Single-residue variants of an antibody Fv against a colicin immunity protein

The target was a colicin immunity protein from Gammaproteobacteria.

Target sequence: MDEQLFYEKIGQLLIDAGPSDAKKIIARAELFAEGDGGSYEFDYFNKAGDLNWFDPDGRAVGDLTELLVQLRSHFVMNGLCAGEKAWSGCVVTLDVENIKINIEFKYDN

Starting Fv, numbered sequentially along each chain: VH: QVQLVESGGGVVRPGRSLRLSCAASGFTFGSRDMNWVRQAPGKGLEWVAYIERLSDNTYYRDSVKGRFTISRDDSKNTLYLQMNSLRTEDTAVYYCARNKKFKTRRRPYHHGLGVWGLGTTVTVSS VL: DIVMTQSPLSLSVTPGEPASISCRSSQSLVDSDGNTYLDWYLQKPGHSPQLLIYLVSNRYSGVPDRFSGSGSGTEYTLKISRVEAEDVGVYYCMQSLEFPYTFGQGTKLEIK

Computed backbone of the complex, before any changes:
Amino acid sequence: MDEQLFYEKIGQLLIDAGPSDAKKIIARAELFAEGDGGSYEFDYFNKAGDLNWFDPDGRAVGDLTELLVQLRSHFVMNGLCAGEKAWSGCVVTLDVENIKINIEFKYDN
Amino acid sequence: QVQLVESGGGVVRPGRSLRLSCAASGFTFGSRDMNWVRQAPGKGLEWVAYIERLSDNTYYRDSVKGRFTISRDDSKNTLYLQMNSLRTEDTAVYYCARNKKFKTRRRPYHHGLGVWGLGTTVTVSS
Amino acid sequence: DIVMTQSPLSLSVTPGEPASISCRSSQSLVDSDGNTYLDWYLQKPGHSPQLLIYLVSNRYSGVPDRFSGSGSGTEYTLKISRVEAEDVGVYYCMQSLEFPYTFGQGTKLEIK
């Protein structure tokens, strides 16, 4: 799967799972090494610019987990990691209005 | 890599006891909820028992309640099933299994049995 | 106890053709948290069970996308869009809404 397709799926998932008045969504993820779970925090800015948090439906969190696990496997298989270890988490920032996604990957040592 | 390996199965007569062990490796065992699931010969899967992380709470199917005890030793990364007063209907392959886990700000979620052991066979016959 | 009823109990499928397995629960599997606690497992001959799908529709890591799950309330379906030889085995649905966890009877899938 192409990296851009992962980003598009993650972005659409967050739009669908997020509050209807969100203009920006932030998802913070820490993945377990074995890929069967993780820890998540979700924030958003509403149309008025206020910062709030939300918890999406559990199916959406599960879908996000599988996409991020697959994305991490893609990084490993293609030698894209920034060191010897795969990333352990990420911060996804989605501009809902312009459909722009940025993912900042986090590495533990 | 994540691995679960059961042991302690065997052939025993009704009324006797067995203790099953499940050795865990490749993950933080003490932070995970664990299960025993069994399968009688030629039959379907049957959930047996559940233990929360840190041995806080245990749950059993009715047919084993009072006879079986699930326990854990987190310092040894080992799950146990003590089976007392065994009956012929307890004959099965016994699997240990770990729940998939994720959490959000509101609470943790434990879903699906994502990791399974290889199984150990218990035969109860006269 | 929540009773899980699968149908059919046996399937014989030509390779490349679709397959569909239904699962019915005796009560809703939707929790107060809004999640629906229905999983699907495959047990290949001679092997331990393996998780395929959790929370109705979430494919577990490494499961091919030809597997899909759907459903709501008390009725659920596992679909295989194109059956392959490696898909043979027994499929189980399971609820994890409340203890005791309960499985369906299993559906044996064979290649015709």

All structures and effects on binding described here came from computational prediction, and none was measured in a laboratory.

(1) The swap VH T104F, in CDR-H3, came out behind the starting design in the prediction. Thr104 had rested against target Asp55 and hydrogen-bonded to it, whereas the variant could not be placed reliably on the target. Phenylalanine has no hydroxyl to offer a carboxylate, and its ring may also have been too large. The starting design remained the incumbent.

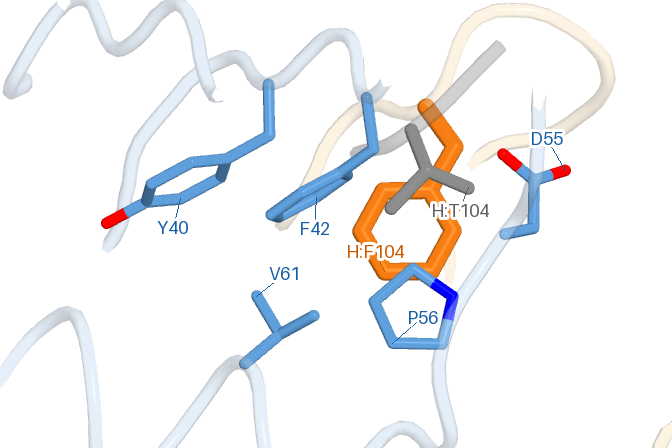
VH T104F near target Tyr40, Asp55 and Val61, with the old side chain in gray, the new one in orange and target residues in blue. In every panel, a dashed line is a polar contact in that particular model; some don't hold up in repeat predictions, and the text doesn't count them.

(2) VH F102W, in the same loop, also fell behind the incumbent. Phe102 had lain against target Gly37 and Val61, but with tryptophan the modelled complex became uncertain. The larger ring probably fitted poorly so close to the target backbone.

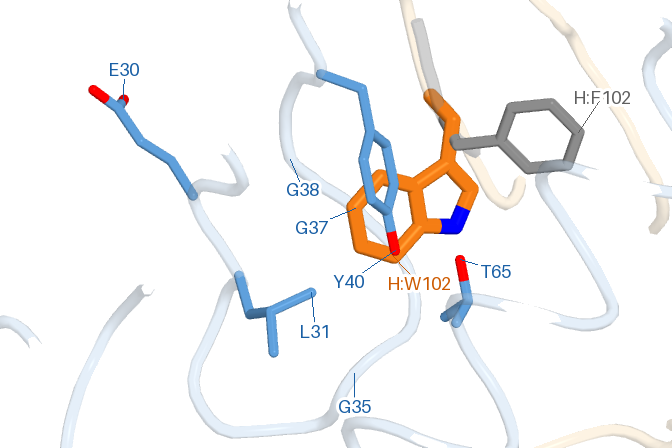
VH F102W with target Gly37, Gly38, Tyr40 and Thr65.

(3) With VL N35D, in CDR-L1, the design came out far ahead in the prediction. Asp35 kept the hydrogen bond that asparagine had made to the backbone of target Gly58. Elsewhere, target Asp36 gained a salt bridge from VH Lys100 and a hydrogen bond from VL Tyr60, while VH Arg98 shifted its packing from target Glu34 to Asp36. The new negative charge plausibly suited the nearby target Arg59, although the local hydrogen bonding alone did not explain the gain. This variant became the incumbent.

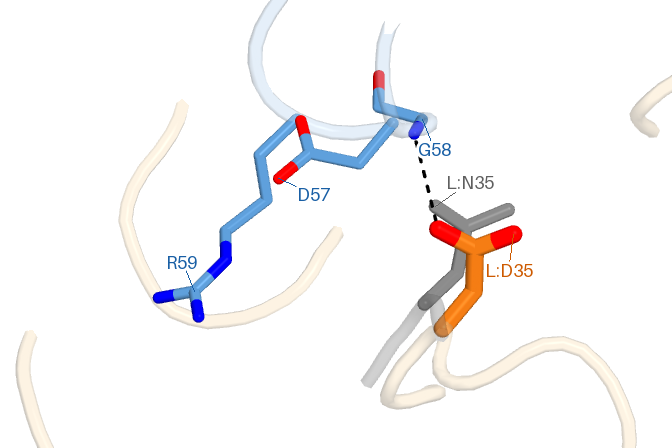
VL N35D beside target Asp57, Gly58 and Arg59.

(4) The prediction put VH S31I, in CDR-H1, behind the incumbent. Neither serine nor isoleucine touched the target consistently. VH Arg32 gained packing against target Phe32, but packing was lost between VH Phe27 and target Glu34, VH Arg106 and target Asp55, and VL Asn58 and target Arg59. The cost therefore seemed indirect.

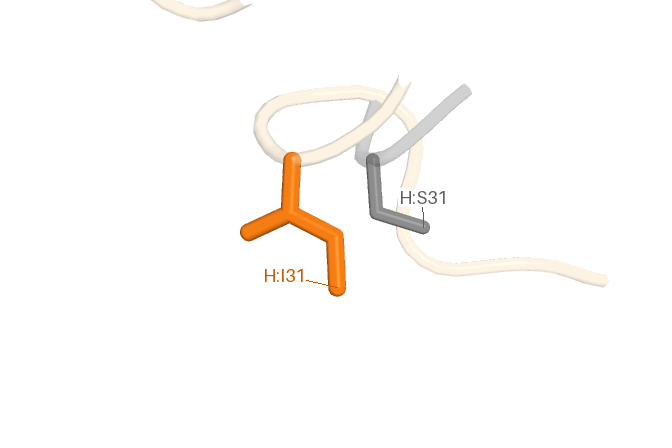
VH S31I, with no target residue near enough to be drawn.

(5) VH R105N, in CDR-H3, came out far behind. Despite lying near the like-charged target Arg28, VH Arg105 had formed salt bridges with target Glu41 and Asp43, packed against Glu41 and Trp53, and hydrogen-bonded to the Phe42 backbone. The variant yielded no dependable binding geometry, probably because asparagine lacked both the reach and the charge to engage this acidic strand.

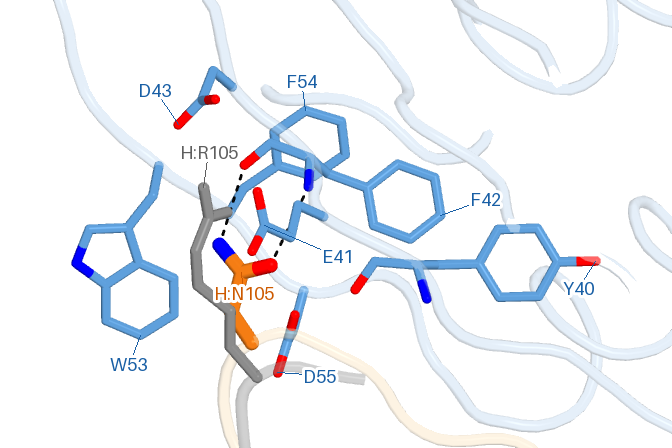
VH R105N with target Glu41, Phe42, Asp43 and Trp53.

(6) Methionine at the same position, VH R105M, likewise finished far behind in the prediction. Again the Fv could not be positioned with confidence. Methionine retains much of arginine's length and could in principle lie against target Trp53, but it cannot form salt bridges. Together, the two swaps suggested that this site needed the charged, hydrogen-bonding tip of arginine, and VH Arg105 was retained.

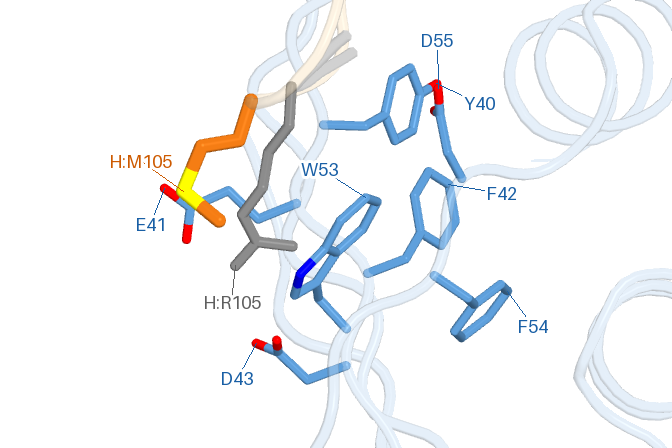
VH R105M with target Glu41, Phe42, Asp43 and Trp53.

(7) VL N58S, in CDR-L2, came out about level with the incumbent. Like asparagine, serine hydrogen-bonded to target Asp63 and the Arg59 backbone and sat against Gly62, although it no longer packed against Arg59. VH Phe102 gained contact with target Gly58, and VL Tyr60 lost its packing against target Asp36. A smaller polar side chain appeared sufficient beside this helix, but the swap was not carried forward.

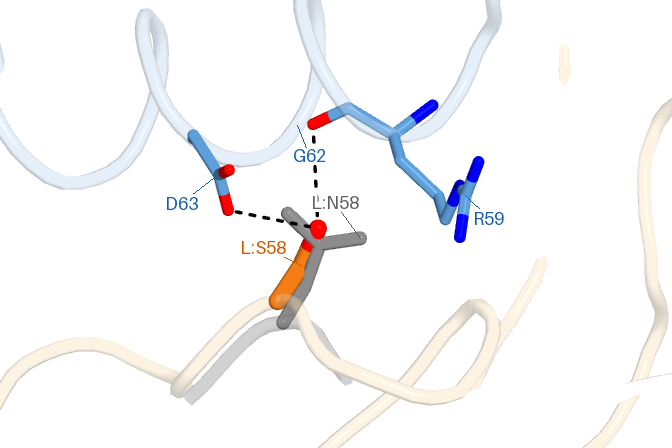
VL N58S beside target Arg59, Gly62 and Asp63.

(8) The CDR-H3 swap VH K101G moved the design far ahead in the prediction. Lys101 had leaned on target Phe32 and made a backbone-to-backbone hydrogen bond with Gly38. Glycine kept that bond and also paired with the backbone of target Asp36. VH Arg32 now packed against target Phe32, VH Arg53 hydrogen-bonded to target Ser39, and VH Phe102 met target Gly38. In exchange, target Asp36 lost its salt bridge with VH Lys100 and its packing with VH Arg98, and target Glu34 lost contact with VH Phe27. Glycine's small size and flexibility may have let the loop settle more closely along the target strand. The variant, which also carried VL N35D, became the incumbent.

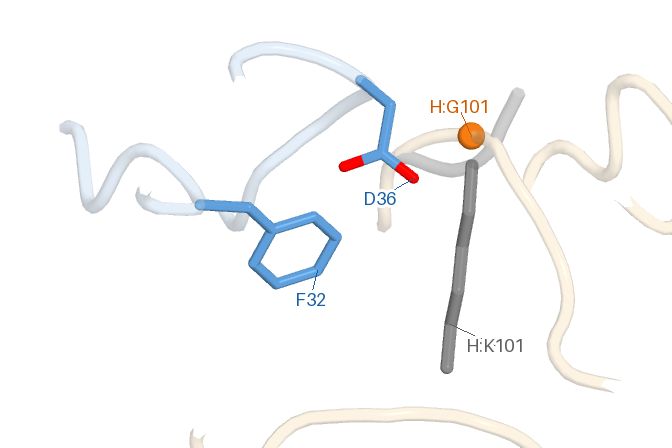
VH K101G near target Phe32 and Asp36.

(9) VL D33N, in CDR-L1, came out far behind the new incumbent. Asp33 had rested against target Gly58, whereas asparagine touched target Asp57 instead. Because the two side chains are nearly the same size, the lost negative charge was the likelier cause, perhaps through weaker attraction to target Arg59.

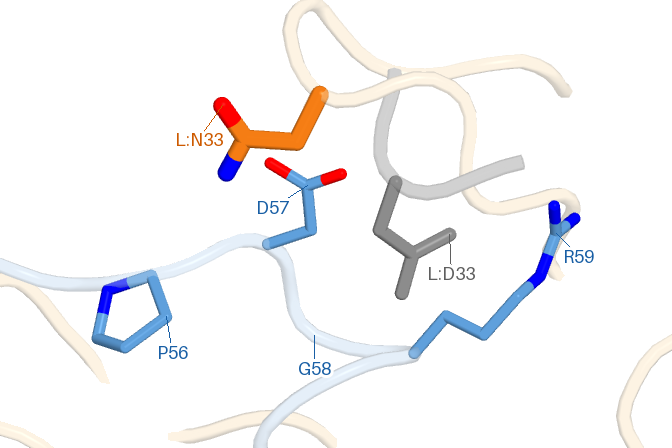
VL D33N with target Pro56, Asp57, Gly58 and Arg59.

(10) Reversing that charge with VL D33R also left the design far behind. Arginine gave up the contact with target Gly58 and formed a salt bridge with target Asp55. VH Arg98 gained packing against target Glu34, but the backbone of VL Gly34 lost its hydrogen bond to target Arg59. The new salt bridge apparently did not compensate for disturbing the loop's fit against the helix.

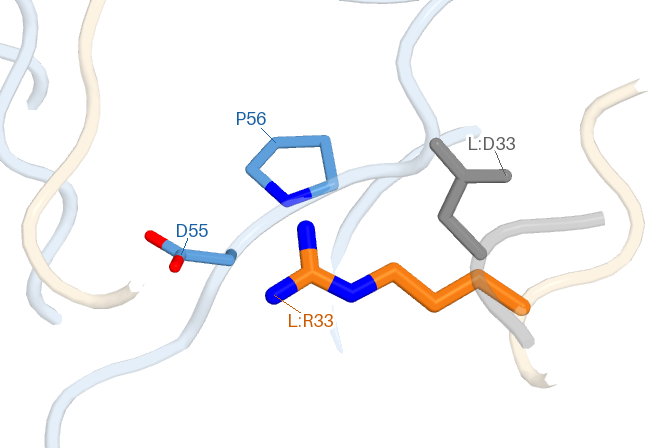
VL D33R near target Asp55 and Pro56, with the old binder laid onto the new pose.

(11) An aromatic replacement, VL D33Y, ended far behind in the prediction as well. Tyrosine found no lasting partner on the target. Hydrogen bonds from VL Gly34 to target Arg59 and from VH Arg53 to target Ser39 disappeared, VH Thr104 lost contact with target Val61, and VL Asp35 lay near the like-charged target Asp57. New packing of VH Arg98 against target Glu34 and a salt bridge from VH Lys100 to target Glu66 did not offset these changes. All three replacements of VL Asp33 removed its carboxylate, which suggested that this group helped seat CDR-L1.

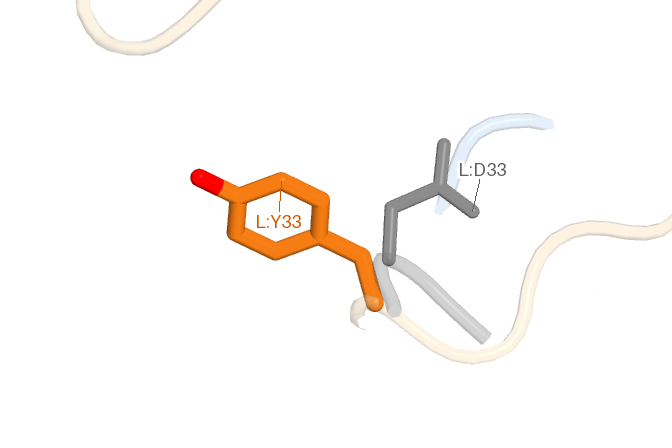
VL D33Y, with the old binder laid onto the new pose and no target residue near enough to be drawn.

(12) VH R98S, at the base of CDR-H3, came out far behind the incumbent. Arg98 had formed salt bridges with target Glu34 and Asp36, and no trustworthy arrangement of the complex emerged with serine. A short, neutral side chain presumably could not hold this acidic loop.

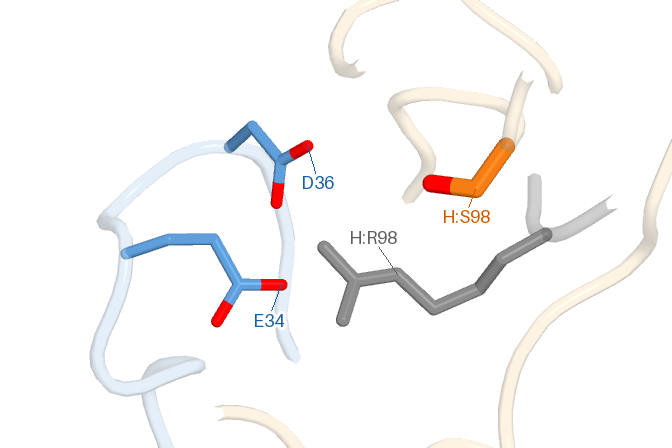
VH R98S with target Glu34 and Asp36.

(13) The prediction placed VH K103Q, also in CDR-H3, roughly level with the incumbent. Glutamine preserved the backbone-to-backbone hydrogen bonds with target Gly38 and Tyr40, although VH Arg53 lost its bond to target Ser39. This position seemed to act mainly through its backbone, which would explain the tolerance. Lysine was kept.

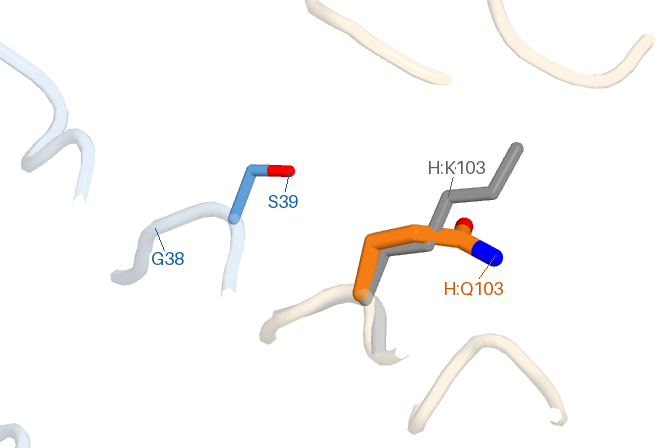
VH K103Q beside target Gly38 and Ser39.

(14) VH S31F, in CDR-H1, came out about even, and the incumbent stood. Serine and phenylalanine each only grazed target Phe32. Since the large ring was tolerated, size or hydrophobicity alone could not account for the earlier result with isoleucine.

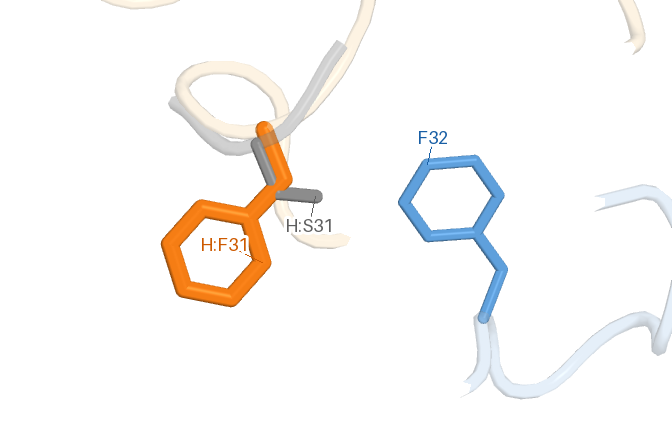
VH S31F near target Phe32.

The best design overall carried VL N35D and VH K101G. It came out far ahead of the start in the prediction, with a confidently modelled interface.

Final Fv: VH: QVQLVESGGGVVRPGRSLRLSCAASGFTFGSRDMNWVRQAPGKGLEWVAYIERLSDNTYYRDSVKGRFTISRDDSKNTLYLQMNSLRTEDTAVYYCARNKGFKTRRRPYHHGLGVWGLGTTVTVSS VL: DIVMTQSPLSLSVTPGEPASISCRSSQSLVDSDGDTYLDWYLQKPGHSPQLLIYLVSNRYSGVPDRFSGSGSGTEYTLKISRVEAEDVGVYYCMQSLEFPYTFGQGTKLEIK

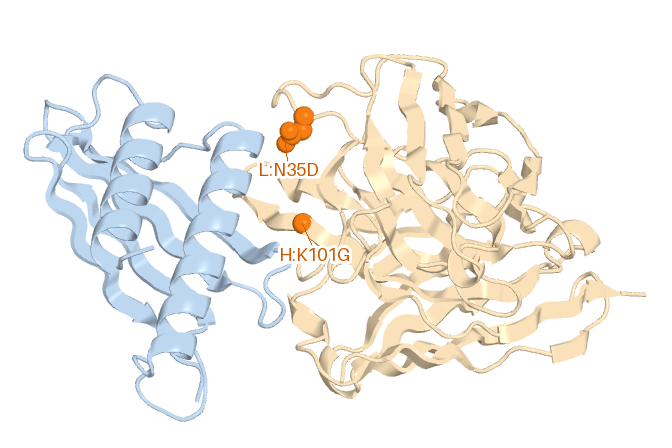
The whole final complex, with the target in pale blue, the binder in pale orange and the side chains that differ from the start as orange spheres.

Against this target, the predictions favored a CDR-H3 that paired its backbone with target Asp36, Gly38 and Tyr40, using glycine at VH 101 and either lysine or glutamine at VH 103. On both sides of that pairing they favored arginines: VH Arg98, accompanied by VH Arg32, at target Glu34 and Asp36, and VH Arg105 at target Glu41, Asp43 and Trp53. Phenylalanine at VH 102 suited the surface between the target strand and helix, and a small, polar threonine at VH 104 suited target Asp55.

Near target Gly58 and Arg59 the preferred charge was negative, with aspartates at VL 33 and VL 35, the latter forming a salt bridge with Arg59 in the final model. The predictions disfavored enlarging VH Phe102 or Thr104, neutralizing VH Arg98 or Arg105, replacing VL Asp33, and placing isoleucine at VH 31.